# Editing an antibody against a STAS domain

The target is a STAS domain-containing protein from Nonomuraea. Its site spans helices, strands and loops, mixing nonpolar side chains with polar groups.

Target sequence: MLPFTLSCQHLPGGAVISVVGDVDATTSAHLDAYIAQLRRAPGDHLVFNLQKMPFLDSSGLNVLLNARKLAHQHGGEIHLANIQPAPARMLQITGVGQFLPLYDTLGHAITAMLAFARPRPPAAPETRGDVSV

Starting antibody Fv: VH: DVQLQESGPSLVKPSQTLSLTCSVTGDSVTYGIWSWIRKFPGNRLEYMGYVHHILGENYNPSLKSRISITRDTSKNQYYLDLNSVTTEDTATYYCANMGRGYWGQGTLVTVSA VL: DIVLTQSPATLSVTPGNSVSLSCRASQSVSVNLHWYQQKSHESPRLLIKFISQLQSGIPSRFSGSGSGTDFTLSINSVETEDFGMYFCQQNFDEVGTFGGGTKLEIK

The two are predicted to dock like this:
Amino acid sequence: MLPFTLSCQHLPGGAVISVVGDVDATTSAHLDAYIAQLRRAPGDHLVFNLQKMPFLDSSGLNVLLNARKLAHQHGGEIHLANIQPAPARMLQITGVGQFLPLYDTLGHAITAMLAFARPRPPAAPETRGDVSV
Amino acid sequence: DVQLQESGPSLVKPSQTLSLTCSVTGDSVTYGIWSWIRKFPGNRLEYMGYVHHILGENYNPSLKSRISITRDTSKNQYYLDLNSVTTEDTATYYCANMGRGYWGQGTLVTVSA
Amino acid sequence: DIVLTQSPATLSVTPGNSVSLSCRASQSVSVNLHWYQQKSHESPRLLIKFISQLQSGIPSRFSGSGSGTDFTLSINSVETEDFGMYFCQQNFDEVGTFGGGTKLEIK
């Protein structure tokens, strides 16, 4: 049984959170508090690296859904990477997976976060009106 | 093999409550997102709401004051109650678990005096 | 309340040609934009989830793209089985909404 361990790496517009061990009724409050402490802005994007999370129950799902709700209220998103088969089945059975984007690699999830976190330049005023391909 | 089957009245009078049942076989309504969706004449779809064991009941704001979605795990059924119906509630009603890709066949409900 | 506007309302196409269907959101829906198909006398079927993730069993001629508020479903080389209604759906809110639909019909 792996000890429950959390770590993070801050990036432009958010953070990568690595979760080691089970997320259940005994650890979910710790994860919730950790997210609250590391968050620099409520609209931060959060990438969860779940490669070493072998178990997820309803208390852990609630933490992730609350983090999503707060992020959405302020223009952010959460991203789940490297999910293992048992937590993935939990998302499928509960139907919660339709709200949570999953990525097969950490690199893909970070790329998605960075694409969202970068501000778009304002549209330049059109001086011609030409919209051709 | 999962099946969803809508049942209830095909004709309801204005101002009454429309009550529909979705009977589920091959899966349990205890877990998952169990939704009601309706299709109006003209093929427009409206997501009415759902019931979920963690997320609770969540309803389309346009229906919030007159909709209720509930479930009975012992019968493996979930229900739609839509109060104070008008002719604009005439539609084909579907029960669905959209995350699992399960849909009922739909039931046409006409609201007419 | 998030409104999804689909255009065109009807798209006539000869089989073999490619088409693009538009969905625009009244505010950002992040990645929570999904595409459904509904053929005559059938229930809706999920084609694409999270903008661009093709659902298992859906032909590779279907693809999705877009971001935030502007989304596109593309069908490369339309086949006769593809005619029907197409809906975008968002679940950025706790309860989502559908777009008004695009009817894809034979020219």
């Amino acid at each position: 049984m792996l000890p429950f361990t959390l770590s993070c790496q801050h990036l432009p517009g958010g953070a990568v959170i690595s979760v080691v061990g089970d997320v259940d009724a005994t650890t979910s409050a710790h994860l919730d508090a950790y997210i609250a402490q590391l968050r620099r802005a409520p609209g931060d994007h959060l990438v969860f690296n779940l490669q070493k999370m072998p178990f997820l129950d309803s208390s852990g799902l609630n933490v992730l859904l609350n983090a999503r709700k707060l992020a959405h209220q302020h223009g952010g998103e959460i991203h789940l990477a490297n999910i293992q088969p048992a937590p993935a089945r939990m998302l499928q059975i509960t139907g919660v997976g339709q709200f949570l984007p999953l990525y097969d690699t950490l690199g893909h999830a970070i790329t998605a976060m960075l694409a969202f976190a970068r501000p778009r330049p304002p549209a330049a005023p059109e001086t011609r009106g030409d919209v051709s391909v | 093999d999962v099946q969803l089957q809508e049942s209830g009245p095909s004709l309801v009078k204005p101002s009454q409550t429309l009550s529909l049942t979705c009977s589920v076989t091959g899966d349990s309504v205890t877990y998952g997102i169990w939704s009601w969706i309706r299709k109006f004449p003209g093929n427009r779809l409206e997501y009415m709401g759902y019931v979920h064991h963690i997320l609770g009941e969540n309803y389309n704001p346009s229906l919030k004051s007159r909709i209720s979605i509930t479930r009975d795990t012992s019968k493996n059924q979930y229900y739609l109650d839509l109060n104070s119906v008008t002719t604009e509630d005439t539609a084909t009603y579907y029960c669905a678990n959209m995350g699992r890709g399960y849909w009922g066949q739909g039931t046409l409900v006409t609201v007419s005096a | 309340d998030i409104v999804l506007t689909q255009s065109p309302a009807t798209l006539s196409v000869t089989p073999g040609n490619s088409v693009s269907l538009s969905c625009r959101a009244s505010q950002s829906v992040s990645v929570n934009l999904h595409w459904y198909q509904q053929k005559s006398h059938e229930s809706p079927r999920l084609l694409i989830k999270f903008i661009s993730q093709l659902q298992s069993g859906i032909p590779s001629r279907f693809s999705g793209s877009g971001s935030g508020t502007d989304f596109t479903l593309s069908i490369n080389s339309v086949e006769t089985e593809d005619f029907g209604m197409y809906f975008c759906q968002q679940n950025f809110d706790e309860v989502g909404t559908f777009g008004g639909g695009t009817k894809l019909e034979i020219k």

All structures and outcomes here come from computer prediction, not measurement. H: and L: mark the binder's heavy and light chains, each numbered sequentially, and unprefixed residues belong to the target. Each mutant is built on and compared with the reference, the best design so far.

## 1. L:Phe50, L:Asn91 and L:Glu94

Q: L:Phe50 lies against Gln98 through Pro101, L:Asn91 hydrogen-bonds to Arg68 and Gln98 and touches Phe99, and L:Glu94 grazes Phe99. What follows from glutamate, aspartate and methionine in their respective places?

A: Predicted binding becomes much weaker, and no reliable pose emerges. New negative charges beside a largely nonpolar patch may be costly, but no edit is isolated.

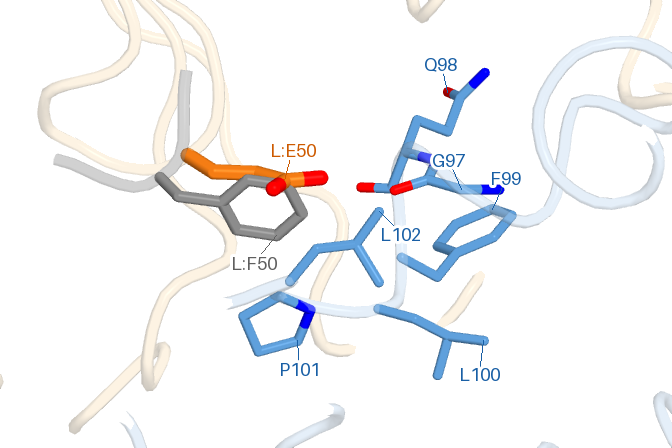
Glutamate in place of L:Phe50 is overlaid on the reference pose near Gln98 through Pro101, with the old side chain gray, the new orange and the target blue. The close-ups each come from a single predicted structure, whose polar contacts are dashed; only those that persist from model to model count as bonds in the text.

## 2. L:Phe50

Q: In CDR-L2, this ring covers Gln98 through Pro101. Does leucine in place of L:Phe50 help or harm?

A: It harms predicted binding. Leucine retains only Pro101, while H:Tyr31 picks up Ile93. The lost packing may matter in this background, though that does not establish a need for a ring.

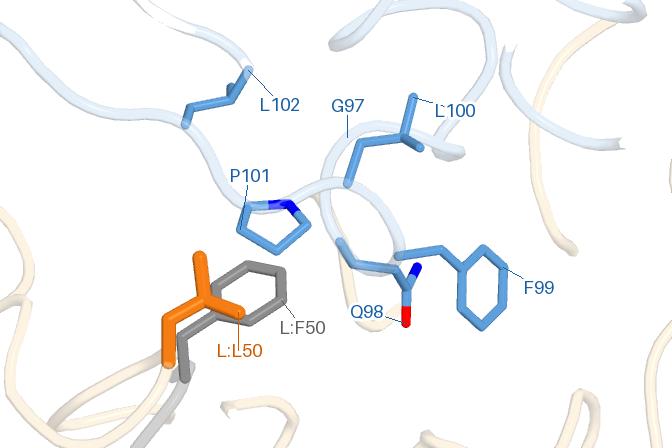
Leucine in place of L:Phe50, beside Gln98 through Pro101.

## 3. H:Gly32

Q: This CDR-H1 residue skims Ile93, Thr94 and Gly95. Is glutamine in place of H:Gly32 a good idea or a bad one?

A: Neither, really: modelled binding holds steady. Glutamine hydrogen-bonds to the Gln92 and Ile93 backbones, but H:Ile33 loses Gly95 and Gln98, perhaps cancelling the gain.

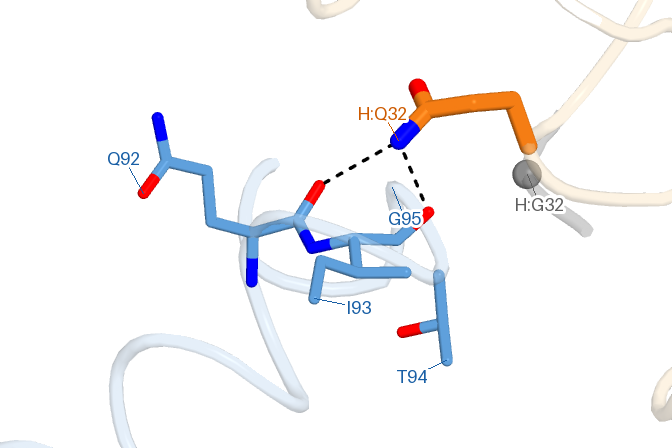
Glutamine in place of H:Gly32, beside Gln92 through Gly95.

## 4. H:Ile33, L:Phe50 and L:Phe92

Q: H:Ile33 touches Gly95, Gln98 and Phe99, L:Phe50 covers Gln98 through Pro101, and L:Phe92 meets His72. Do glutamate, leucine and tryptophan in their respective places make a better binder?

A: No, a far worse one is predicted, with no trustworthy pose. Leucine alone is already harmful, and a charge near Phe99 may add to the cost.

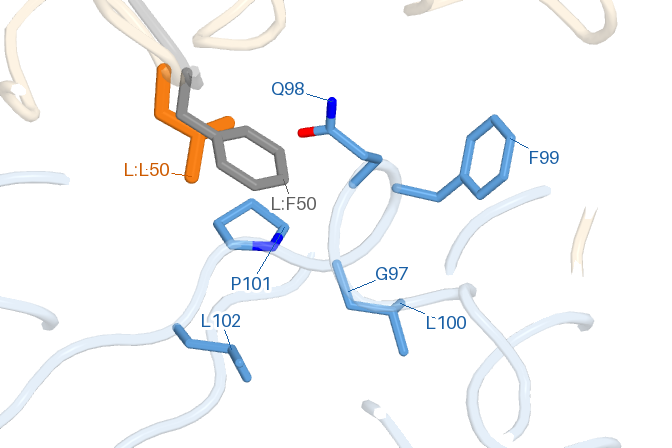
Leucine in place of L:Phe50, near Gly97 through Leu102.

## 5. H:Gly32, L:His34 and L:Phe50

Q: H:Gly32 skims Ile93 through Gly95, L:His34 brushes Gln98, and L:Phe50 covers Gln98 through Pro101. What consequence do lysine, aspartate and leucine in their respective places have?

A: Computed binding weakens sharply. Lysine packs against Ile93 and Thr94 and forms a backbone hydrogen bond with the latter. However, aspartate finds no stable partner, leucine keeps only Pro101, and L:Asn91 loses its bond to Gln98. A looser hold on this stretch plausibly outweighs the gains.

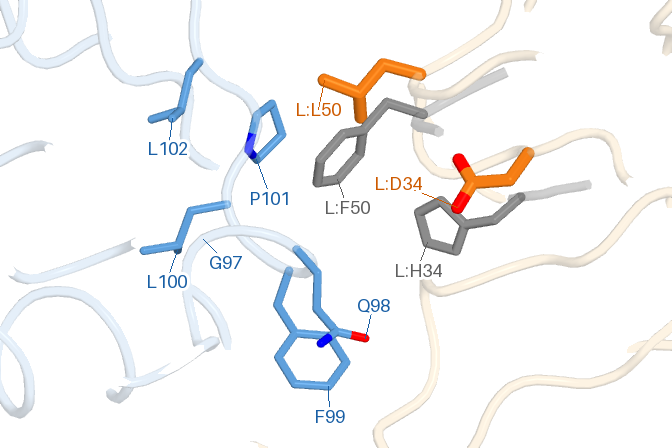
Leucine in place of L:Phe50 and aspartate in place of L:His34, near Gln98 through Pro101.

## 6. H:Ile54

Q: This CDR-H2 residue rests on the helical Ser58 and Leu61. Plainly, does phenylalanine in place of H:Ile54 help or harm?

A: It helps predicted binding, and this mutant becomes the reference. The ring keeps both contacts and adds Asn62 and Thr94, while H:Tyr31 gains Ile93. The wider footprint may contribute, though contacts alone cannot settle the cause.

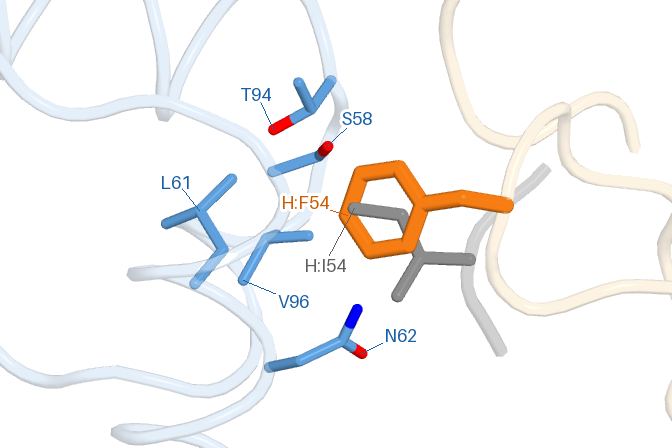
Phenylalanine in place of H:Ile54, among Ser58, Leu61, Asn62 and Thr94.

## 7. L:Gln53

Q: This CDR-L2 residue only just reaches Leu102. Proline in place of L:Gln53: good idea or bad?

A: Neither; expected binding stays level. Proline makes no lasting target contact, and there is probably little to lose at this edge.

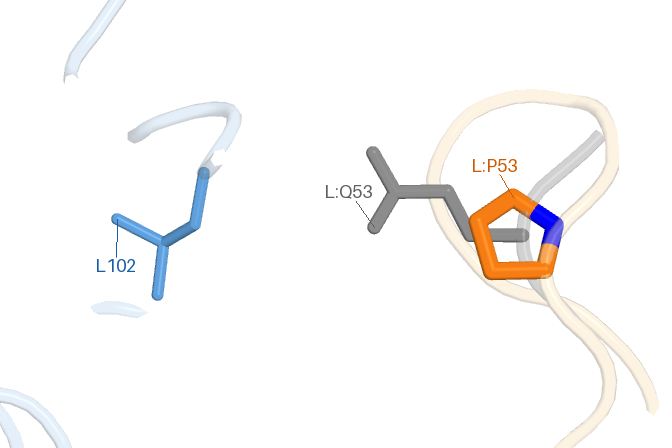
Proline in place of L:Gln53, near Leu102.

## 8. H:Ile33, L:His34 and L:Phe50

Q: H:Ile33 touches Gly95 and Phe99, L:His34 brushes Gln98, and L:Phe50 covers Gln98 through Pro101. Do threonine, threonine and methionine in their respective places improve the binder?

A: No, it is predicted to be much worse. H:Thr33 trades its packing for a hydrogen bond to Gln98, L:Thr34 has no steady partner, and methionine keeps only Pro101. L:Asn91 also loses Phe99, although H:Leu55 gains it. Thinner coverage of Phe99 may be the shared cost.

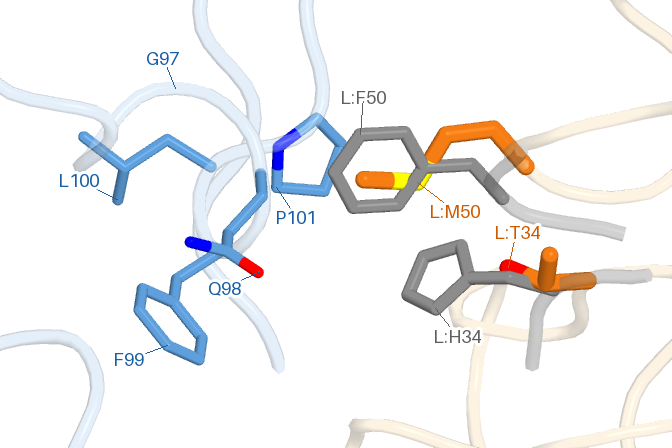
Methionine in place of L:Phe50 and threonine in place of L:His34, near Gly97 through Pro101.

## 9. H:Phe54

Q: This ring contacts Ser58, Leu61, Asn62 and Thr94. What does glutamate in place of H:Phe54 do to binding?

A: Very little, by prediction, and phenylalanine stays. Glutamate merely grazes Ser58 and Asn62, so the contacts do not explain the tie. These polar neighbours may tolerate a charge, and packing alone seems an incomplete account of mutant 6.

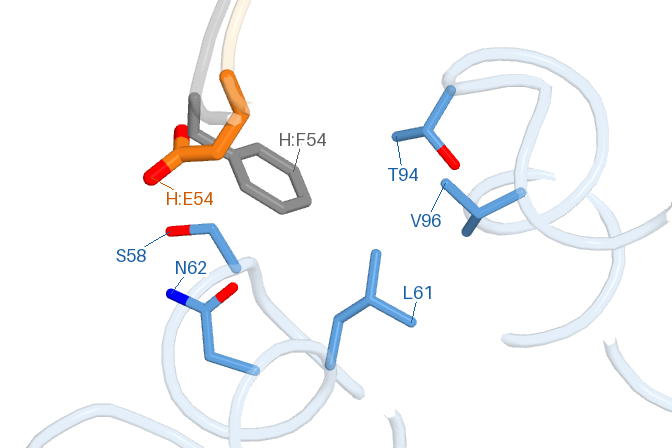
Glutamate in place of H:Phe54, near Ser58, Leu61 and Asn62.

## 10. H:Arg100

Q: This CDR-H3 residue lightly touches Gln92 and Ile93. Does lysine in place of H:Arg100 help or harm?

A: Neither, in the model. Lysine lies against Ile93 and preserves a long, positively charged side chain, which probably makes the two interchangeable.

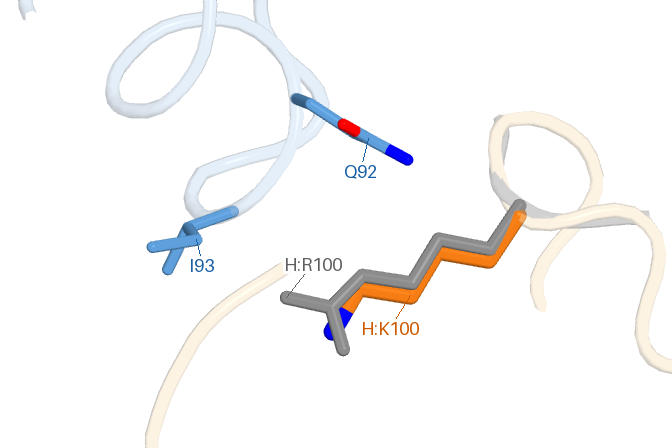
Lysine in place of H:Arg100, beside Gln92 and Ile93.

## 11. L:Asn91

Q: In CDR-L3, this residue bonds to Arg68 through its own backbone, bonds to the Gln98 backbone and touches Phe99. Is tyrosine in place of L:Asn91 a good idea?

A: Predicted binding holds steady. Tyrosine keeps Arg68 and Phe99, and both bonds to and packs against Gln98. H:Gly99 gains a bond to Gln98, and L:Ser30 packs against Glu77, yet these additions bring no clear benefit. The retained contacts may matter more.

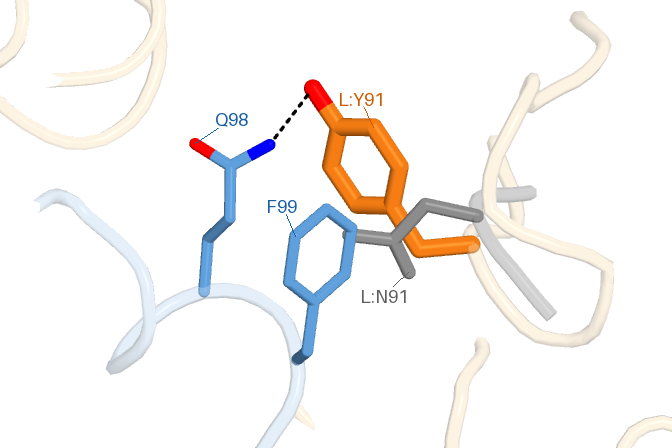
Tyrosine in place of L:Asn91, beside Gln98 and Phe99.

## 12. H:His52

Q: This CDR-H2 residue hydrogen-bonds to the Thr94 backbone. Does serine in place of H:His52 make a better binder?

A: Yes, predicted binding improves, and this mutant becomes the reference. Serine has no stable target contact, and H:His53 loses Thr94. However, H:Leu55 gains Val96, H:Arg100 packs against Gln92, and L:Asn32 bonds to the Phe99 backbone. A smaller side chain may let its neighbours settle better.

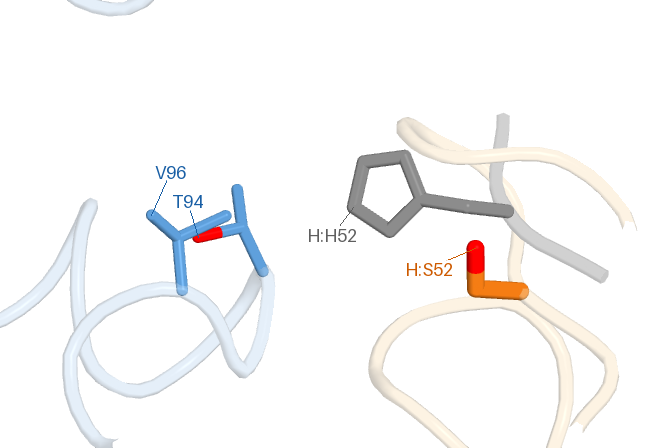
Serine in place of H:His52, near Thr94 and Val96.

## 13. L:Phe50

Q: The ring still covers Gln98 through Pro101. What consequence does tyrosine in place of L:Phe50 have?

A: Essentially none for computed binding. Tyrosine packs against Leu100 and Pro101 and hydrogen-bonds to the Gln98 and Leu100 backbones. Elsewhere, H:Arg100 shifts from Gln92 to Ile93, and L:Asn32 from Phe99 to Glu77. The new bonds may simply offset lost packing.

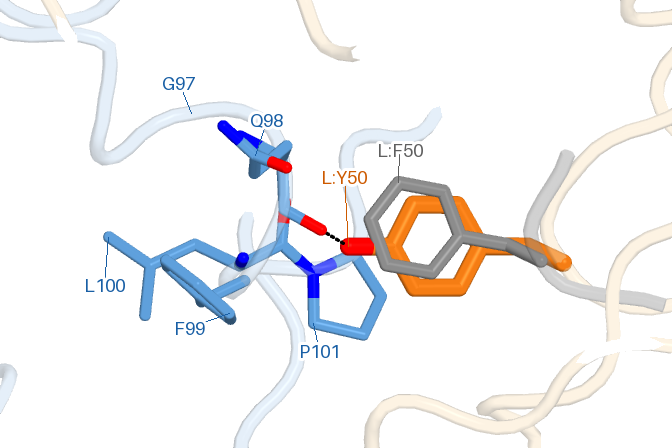
Tyrosine in place of L:Phe50, beside Gln98 through Pro101.

## 14. L:Ser30, L:Phe92 and L:Glu94

Q: L:Ser30 hydrogen-bonds to Glu77, L:Phe92 rests on His72, and L:Glu94 grazes Phe99. Do threonine, tyrosine and phenylalanine in their respective places help or harm?

A: They help predicted binding, and all three enter the reference. Threonine keeps the Glu77 bond and adds packing. Tyrosine stays on His72 and makes backbone-mediated hydrogen bonds with it and Arg68. Phenylalanine packs against Phe99, plausibly a better match than a charge. L:Val31 gains His79, L:Asn32 moves from Phe99 to Glu77, and H:Arg100 loses Gln92. This mutant alone cannot apportion the credit.

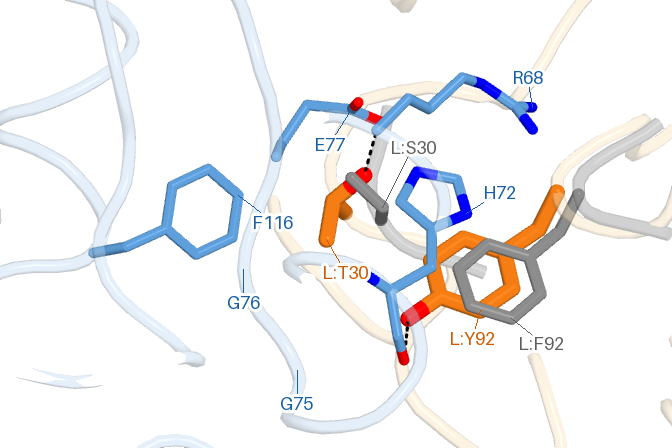
Threonine in place of L:Ser30 and tyrosine in place of L:Phe92, near Arg68, His72 and Glu77.

## 15. L:Thr30

Q: This CDR-L1 residue bonds to and packs against Glu77. Serine in place of L:Thr30: good idea or bad?

A: Bad; modelled binding drops, so threonine stays. Serine keeps the bond but loses the packing. L:Val31 shifts from His79 to Glu77, L:Asn32 trades Glu77 for Arg68 and Phe99, and L:Asn91 loses Arg68. Threonine's methyl group seems to help seat the loop, supporting its share in the previous gain.

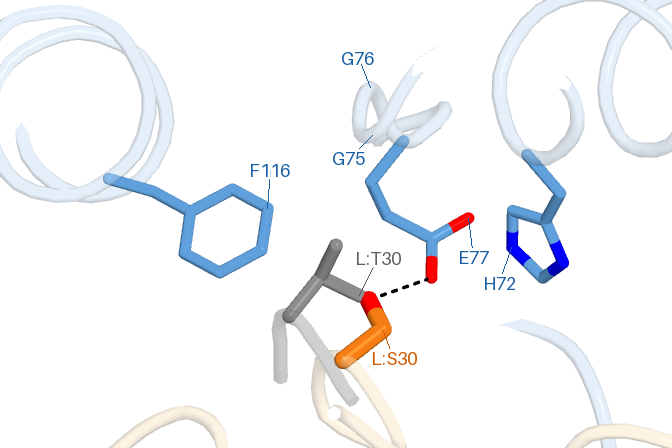
Serine in place of L:Thr30, near His72 and Glu77.

## 16. L:Phe50

Q: The ring now touches Phe99, Leu100 and Pro101. Does valine in place of L:Phe50 make a better binder?

A: No, it is predicted to be about the same. Valine keeps Pro101 and reaches Tyr103, while H:Arg100 regains Gln92. The contacts do not clearly explain why valine is tolerated when leucine is not, but the reference has changed since mutant 2 and may depend less on this position.

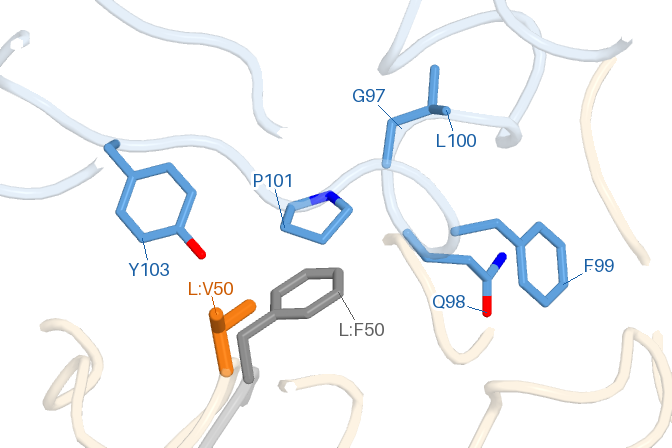
Valine in place of L:Phe50, near Pro101 and Tyr103.

## 17. L:Asn91

Q: This residue still bonds to Arg68 and Gln98 and touches Phe99. What follows from leucine in place of L:Asn91?

A: Expected binding is about unchanged. Leucine loses the Gln98 bond but, like tyrosine, keeps Phe99 and the backbone bond to Arg68. Those shared features probably matter more than the side chain's identity.

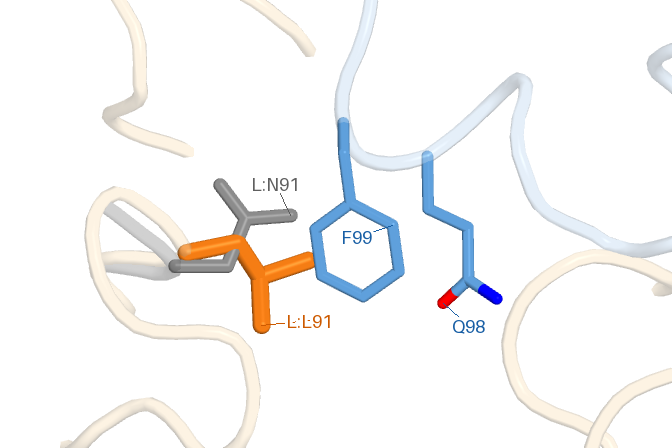
Leucine in place of L:Asn91, beside Gln98 and Phe99.

## What this target wants

The best design is mutant 14, carrying H:Ser52, H:Phe54, L:Thr30, L:Tyr92 and L:Phe94. It has a confidently modelled interface and is predicted to bind far better than the start.

Final sequence: VH: DVQLQESGPSLVKPSQTLSLTCSVTGDSVTYGIWSWIRKFPGNRLEYMGYVSHFLGENYNPSLKSRISITRDTSKNQYYLDLNSVTTEDTATYYCANMGRGYWGQGTLVTVSA VL: DIVLTQSPATLSVTPGNSVSLSCRASQSVTVNLHWYQQKSHESPRLLIKFISQLQSGIPSRFSGSGSGTDFTLSINSVETEDFGMYFCQQNYDFVGTFGGGTKLEIK

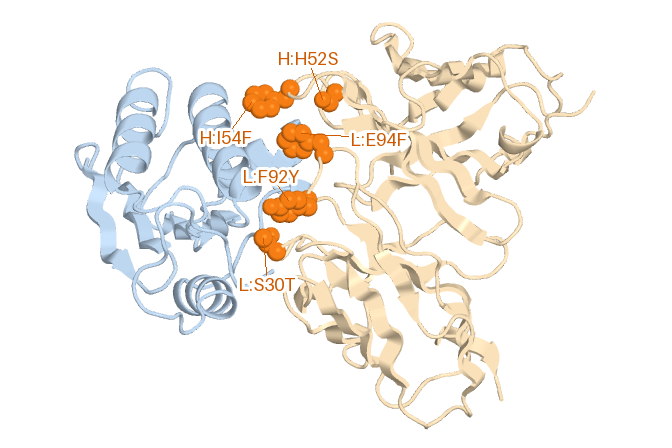
The final complex, with the target pale blue, the binder pale orange and the changed side chains as orange spheres.

The predictions favor mostly nonpolar coverage of Val96 and Phe99 through Pro101, supplied by H:Ile33, H:Leu55, L:Val31, L:Phe50 and L:Phe94. Around this patch, they favor threonine at L:30 against Glu77 and a small residue at H:52. Tyrosine at L:92 fits against His72, though its benefit, like that of L:Phe94, is not isolated.

Other positions are more forgiving. Phenylalanine beats isoleucine at H:54, yet glutamate does about as well. L:91 accepts asparagine, tyrosine or leucine, each reaching Phe99 and Arg68. L:50 accepts tyrosine or valine in later references, with every tolerated residue touching Pro101.

The predictions disfavor leucine at L:50 in the starting background, and combinations that replace this ring while introducing acidic or small polar residues at H:33, L:34 or L:91. Extra hydrogen bonds alone are no guarantee of better predicted binding.